Mutating a nanobody against a polymerase nucleotidyl transferase domain protein

The target is a polymerase nucleotidyl transferase domain-containing protein from the Bacteroidota/Chlorobiota group, possibly just one domain of it. The site comprises its last helix, the loop that follows, and its N-terminus.

Target sequence: MNSKEKHIIALIKSKIQGKNPEADIILFGSHARGNANNDSDWDILILLKSSDVSRKLEQEYRHELFDVELETGEPISTFVFSKTDWETNHSVTPLYYNISREGIRI

Starting nanobody: EVQLVESGGGLVQAGGFLRLSCELRGSTVSRYIMAWFRQAPGKEREFVAGMFRNGGTVEFVKGRFTISRDNAKSTVYLQMSSLKPEDTAIYFCARHDDPYIISLTGDGYYWGRGTQVTVSS

Here is the predicted structure of the unmutated complex.
Amino acid sequence: MNSKEKHIIALIKSKIQGKNPEADIILFGSHARGNANNDSDWDILILLKSSDVSRKLEQEYRHELFDVELETGEPISTFVFSKTDWETNHSVTPLYYNISREGIRI
Amino acid sequence: EVQLVESGGGLVQAGGFLRLSCELRGSTVSRYIMAWFRQAPGKEREFVAGMFRNGGTVEFVKGRFTISRDNAKSTVYLQMSSLKPEDTAIYFCARHDDPYIISLTGDGYYWGRGTQVTVSS
Repeated sequence: MNSKEKHIIALIKSKIQGKNPEADIILFGSHARGNANNDSDWDILILLKSSDVSRKLEQEYRHELFDVELETGEPISTFVFSKTDWETNHSVTPLYYNISREGIRI
Repeated sequence: EVQLVESGGGLVQAGGFLRLSCELRGSTVSRYIMAWFRQAPGKEREFVAGMFRNGGTVEFVKGRFTISRDNAKSTVYLQMSSLKPEDTAIYFCARHDDPYIISLTGDGYYWGRGTQVTVSS
């Protein structure tokens, strides 16, 4: 990873950990694989300790990462689940499969 | 019991090259997420490079350090080039409990003893 990519990762980590130090933050997609192009989103999965993730809570995390988008000019796609729901209800999805092969916990 | 045995550290002049080796005894490196971390004096341990079980890599010292493996020898390598004094650190080989996700933090790794790399100007 180059200096810009490491800086973006640091900003994402700082924003999310400032809100919730217990959140797991996972980079996946083309930026994790090292084959991103100019139009590629930064794909970010946030796994929360809470048993439920409300729409309001999800949007609070999206808002934190919108600040990173505005600062860096880099588009970010944000996915938010409870860790329990992720492991029990999403384990058969294509998304889960992709993250299990390329996920980077930051 | 599964063991990590690091070698290849030493003193090298700036601009030089070094290859670190990490043999995994008791299992094969292709079963695990394998990583290299380093710790400079007075600093926290930081991620250097990692390898997914499928052979995909993440390299934080882009263009200078390359992770590779030899499954037949159950060994992971860190090829270091264009070495700088700021690369001086103890380099740790590690394997992760999670078989899927490379972690940039030190949590969940089993560590080797480390090998000292010293880069003189």

Numbering is sequential along each chain, not by an antibody scheme. Every structure and binding effect described here is a computational prediction, not a measurement.

At the start, binder I102 and L104 in CDR3 form backbone hydrogen bonds with the target loop at G103 and R105. CDR2 lies against the same region, and binder framework residue F60 touches target M1 and K6. Each round mutates the current lead, initially this starting nanobody, and mutations carry forward only when they produce a new lead.

Round 1 combines G55→T and V58→T in CDR2 with S103→Y in CDR3. G55 has no steady contact, V58 rests on target I104, and S103 grazes target R105. The variant underperforms badly in silico. No reliable bound structure emerges, so the loss cannot be traced to a particular contact or mutation.

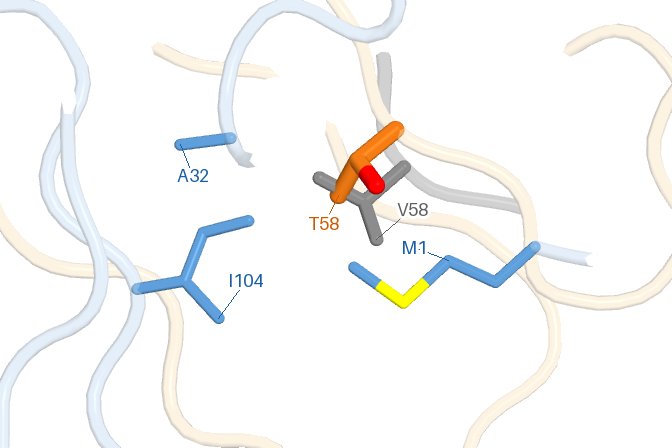
V58→T near target M1, A32 and I104, with the old side chain gray, the new one orange and target residues blue. Dashes in these pictures mark polar contacts in a single prediction; a bond that most other predictions lack is treated as absent in the text.

Round 2 tries S103→N alone, replacing the serine that grazes target R105. The modelled interaction gets stronger, and this becomes the current lead. Asparagine packs against R105, probably because its longer side chain reaches where serine falls short.

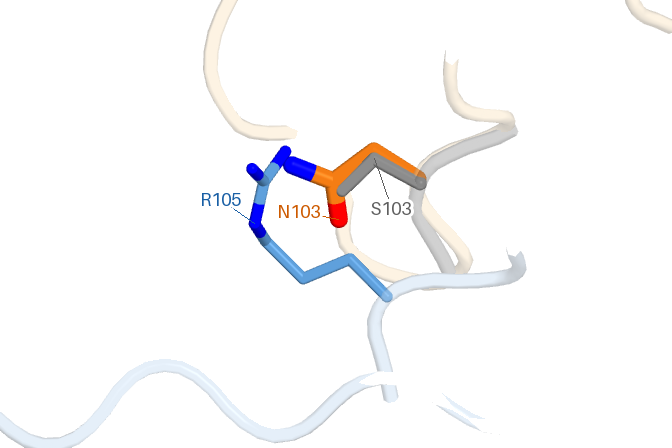
S103→N beside target R105.

Round 3 makes Y100→L in CDR3, where the tyrosine lies against target S100. The mutation is predicted to be very harmful. Leucine still touches S100, so the contacts do not explain the loss, though the flat ring or its hydroxyl may matter.

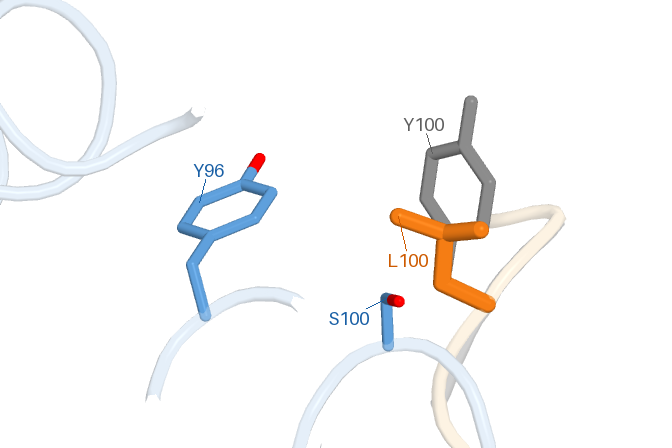
Y100→L with target Y96 and S100.

Round 4 introduces I102→Y, at a CDR3 residue whose backbone bonds to target G103 and R105. By the model, the variant is far less likely to bind. It has no dependable placement on the target, perhaps because a bulky ring keeps the two backbones from pairing.

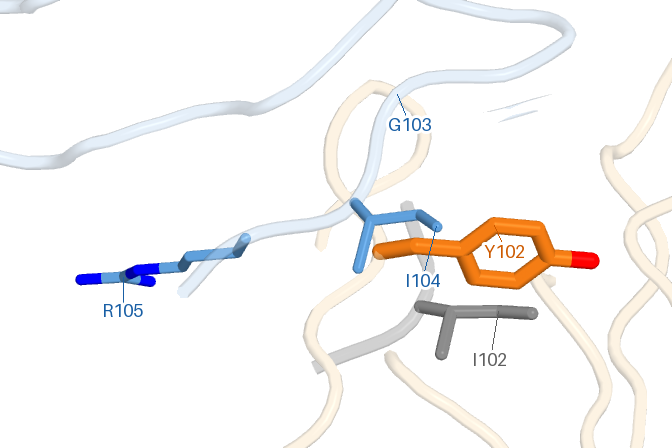
I102→Y beside target G103, I104 and R105.

Round 5 tests Y100→E, again replacing the tyrosine on target S100. The modelled interaction gets much weaker. Glutamate keeps that contact, as leucine did, which suggests that tyrosine supplies something neither an aliphatic nor an acidic side chain can.

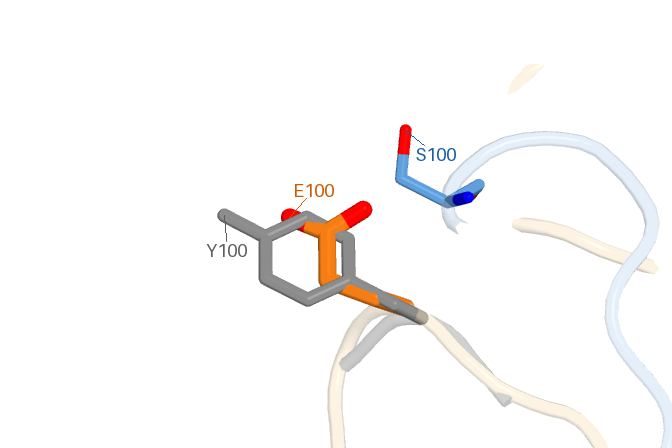
Y100→E next to target S100.

Round 6 makes F52→R in CDR2, where phenylalanine leans on target R101, E102 and G103. The variant is predicted to bind more tightly and becomes the current lead. Arginine hydrogen-bonds to the backbone of those residues while still packing against R101 and E102, and binder I101 recovers its starting contact with target I99. The target helix ends here, and the exposed carbonyls at a helix end probably suit a positively charged donor.

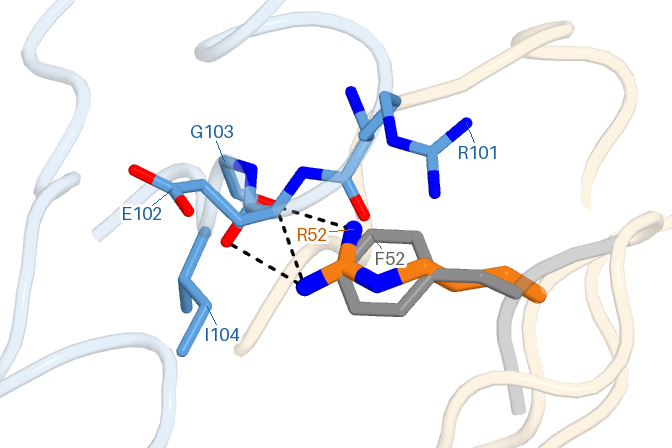
F52→R with target R101, E102, G103 and I104.

Round 7 changes three CDR3 neighbours: I101→Y, I102→W and N103→F. I101 nestles against target I99, G103, I104 and R105, I102 pairs with the target backbone, and N103 touches target R105. The combination underperforms by a wide margin in silico, and no convincing complex forms. Crowding by three rings is plausible, although their effects cannot be separated.

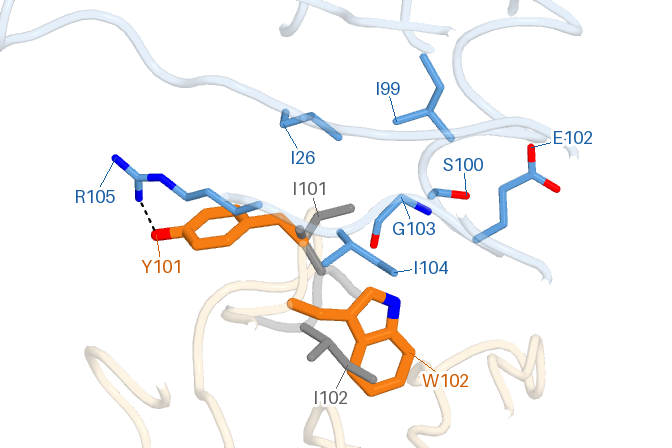
I101→Y and I102→W among target residues including I26, I99, G103 and R105.

Round 8 tries L104→Q in CDR3. The leucine sits against target I104 and I106 and shares a backbone hydrogen bond with target R105. Predicted binding is far weaker, and the model cannot place the nanobody with confidence. A polar amide is probably a poor partner for two hydrophobic isoleucines.

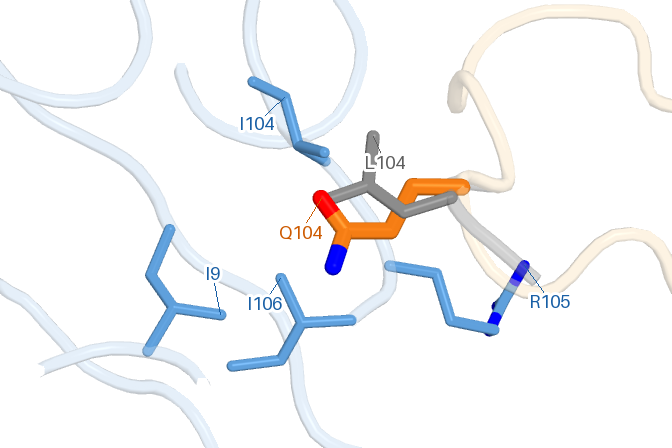
L104→Q near target I9, I104, R105 and I106.

Round 9 makes G106→S, at a CDR3 glycine with no lasting target contact. The mutation is predicted to be harmless but brings no gain, so it is not kept. Serine makes no lasting contact either, which likely explains the indifference.

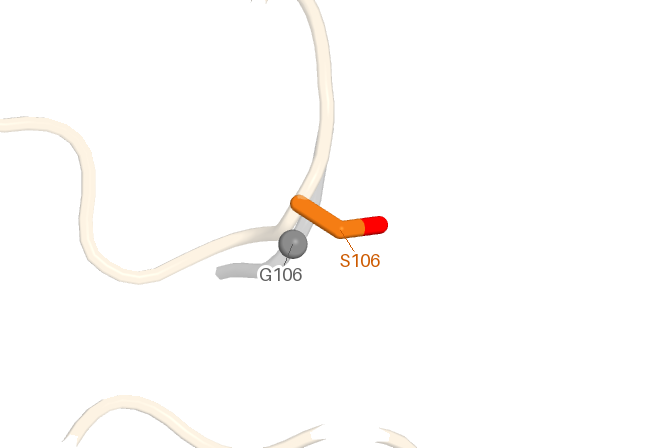
G106→S, with no target residue close enough to draw.

Round 10 combines E59→L in CDR2 with I102→L and N103→S in CDR3. E59 bonds through its backbone to target M1, I102 does so to target G103 and R105, and N103 packs against R105. The variant outperforms the current lead in silico and replaces it. Both leucines keep the backbone bonds, the restored serine only brushes R105, and binder I101 now reaches target I26. No mutation can be credited alone, though round 2 suggests that the return to serine is not the source of the gain.

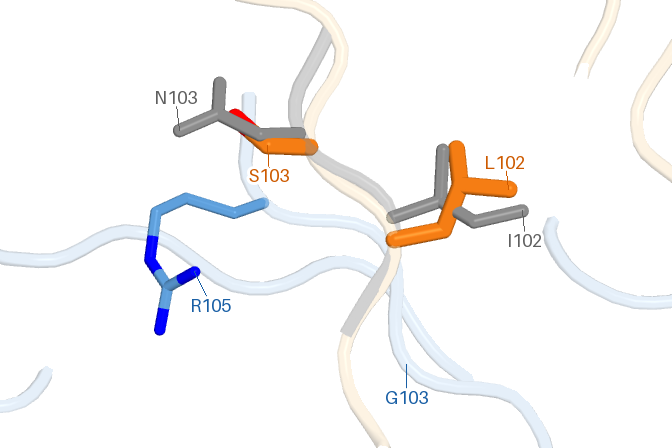
I102→L and N103→S beside target G103 and R105.

Round 11 tests L102→W, at the leucine now paired with the backbone of target G103 and R105. The model makes binding much less likely and finds no trustworthy arrangement. Together with round 4, this suggests that the position accepts aliphatic side chains but not large aromatic ones.

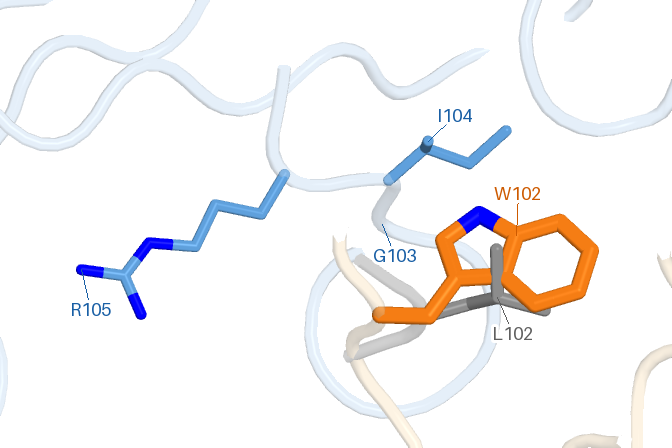
L102→W with target G103, I104 and R105.

Round 12 joins V58→F in CDR2 to Y100→S and T105→Q in CDR3. V58 touches target I104, Y100 touches target S100, and T105 skims target K13, R105 and I106. The modelled interaction gets weaker. Phenylalanine reaches target M1, A32 and I104, serine stays on S100, and glutamine settles on I106. Binder K62 picks up target M1, while binder I101 loses target I26. Losing the tyrosine may outweigh the added contacts, but this round does not isolate it.

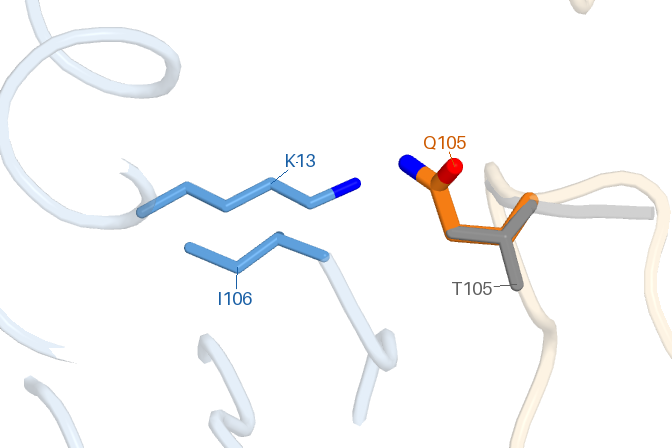
T105→Q near target K13 and I106.

Round 13 makes N54→R in CDR2, where asparagine has only a glancing contact with target R101. The mutation is predicted to be harmful. The new arginine finds no steady partner, and repulsion from the like-charged R101 is one possible reason.

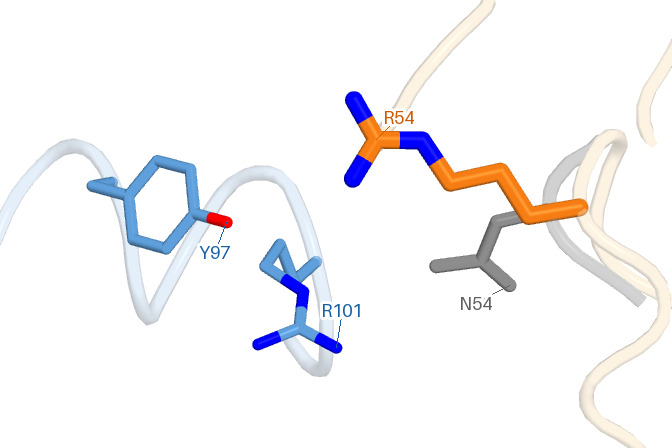
N54→R with target Y97 and R101.

Round 14 tries D98→E, lengthening the CDR3 acid that forms a salt bridge with target R105. Predicted binding is about the same, and aspartate stays. Glutamate gives up the bridge and hardly meets R105, so this charge pair may contribute little.

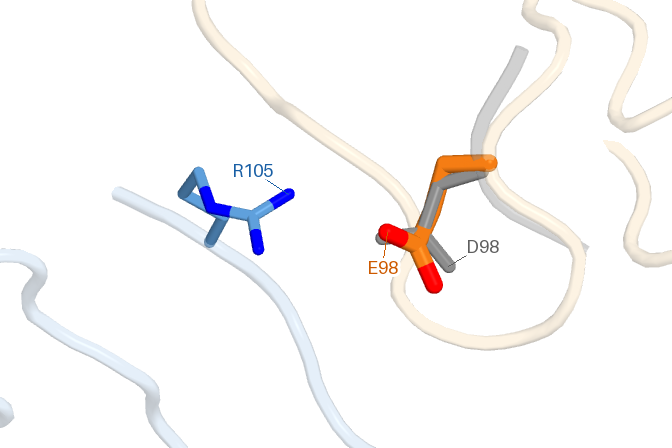
D98→E beside target R105.

Round 15 combines Y100→K, I101→V and S103→D in CDR3. Y100 rests on target S100, I101 contacts target I26, I99 and G103 through R105, and S103 grazes R105. The variant is predicted to bind more weakly. Lysine hydrogen-bonds to target Y96 and aspartate forms a salt bridge with R105, but the shorter valine misses I26 and I99. The new polar contacts seem not to repay the lost packing and ring, though each mutation's share is unknown.

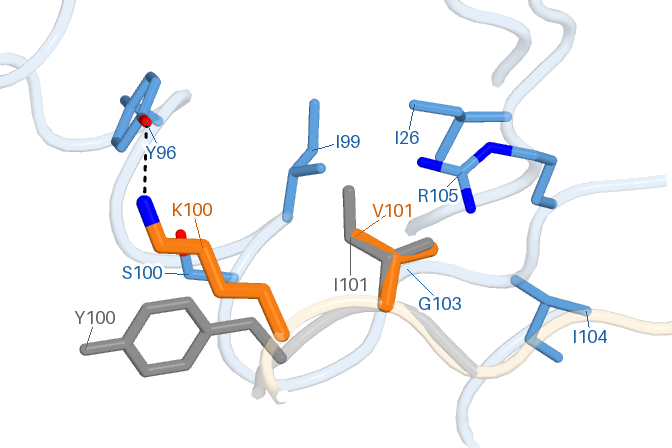
I101→V and Y100→K among target residues including I26, Y96, I99 and S100.

Round 16 tests L104→F, at the leucine lying on target I104 and I106. It underperforms in silico. Phenylalanine keeps those contacts and the backbone bond to target R105 and adds target M1, but binder I101 loses target I26. The larger ring may shift CDR3 out of its best fit.

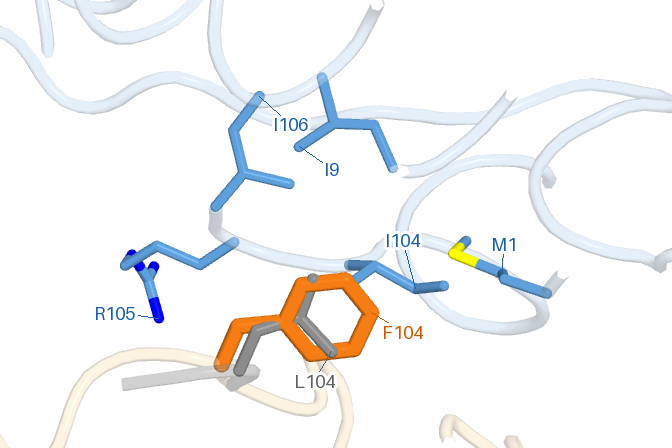
L104→F with target M1, I9, I104, R105 and I106.

Round 17 makes L104→I, replacing the same leucine against the target's two isoleucines. The modelled interaction is essentially unchanged, and leucine is retained. The new residue preserves the packing and backbone bond, and binder T105 now rests on target I106. Similar size and hydrophobicity appear to be enough.

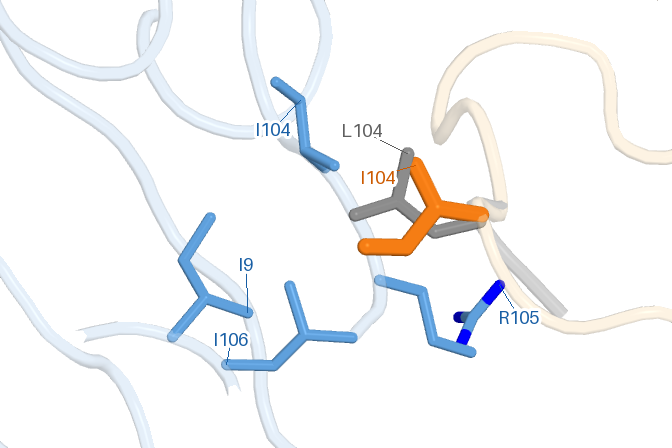
L104→I near target I9, I104, R105 and I106.

Round 18 tries L59→I in CDR2, where leucine bonds to the backbone of target M1. The variant performs about as well as the current lead in silico and is not adopted. The bond persists, as one might expect of a backbone contact. Binder I101 loses target I26, so that contact alone is unlikely to decide an outcome.

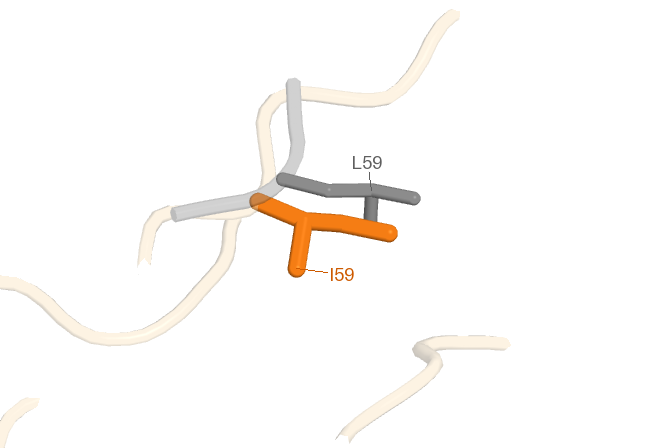
L59→I, with no target residue near enough to show.

The best design is the lead from round 10, which differs from the start by F52→R, E59→L and I102→L. It far outperforms the starting nanobody in silico, and its interface is predicted with confidence.

Final sequence: EVQLVESGGGLVQAGGFLRLSCELRGSTVSRYIMAWFRQAPGKEREFVAGMRRNGGTVLFVKGRFTISRDNAKSTVYLQMSSLKPEDTAIYFCARHDDPYILSLTGDGYYWGRGTQVTVSS

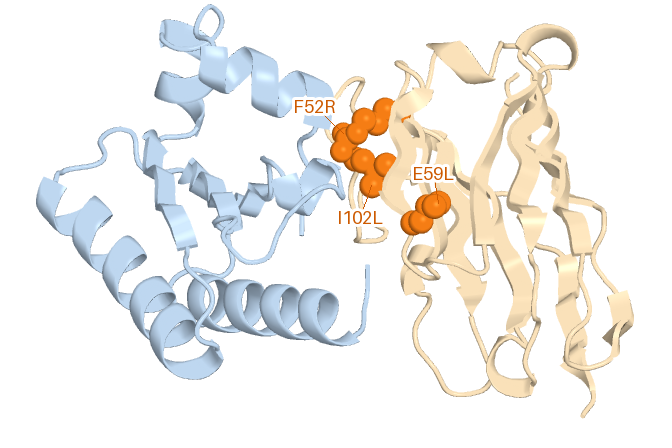
The whole final complex, with the target pale blue, the binder pale orange and side chains that differ from the start as orange spheres.

The predictions favor a binder whose CDR3 pairs its backbone with target G103 and R105 and lays medium-sized aliphatic side chains alongside: isoleucine at binder position 101, and leucine or isoleucine at 102 and 104. They also favor tyrosine at binder position 100 and arginine at 52, where it can donate hydrogen bonds to the end of the target helix. Binder V58, L59 and F60 complete the interface against target I104, M1 and K6. At binder position 103, asparagine beats serine when compared alone, although the best design has serine. Conservative swaps at binder positions 59, 98 and 106 make little predicted difference.

On the binder, the predictions argue against large aromatics at 102, a polar side chain or a ring at 104, replacing the tyrosine at 100, and arginine at 54. Added contacts do not reliably improve modelled binding, and preserving the close fit along the target's C-terminal loop appears to matter more.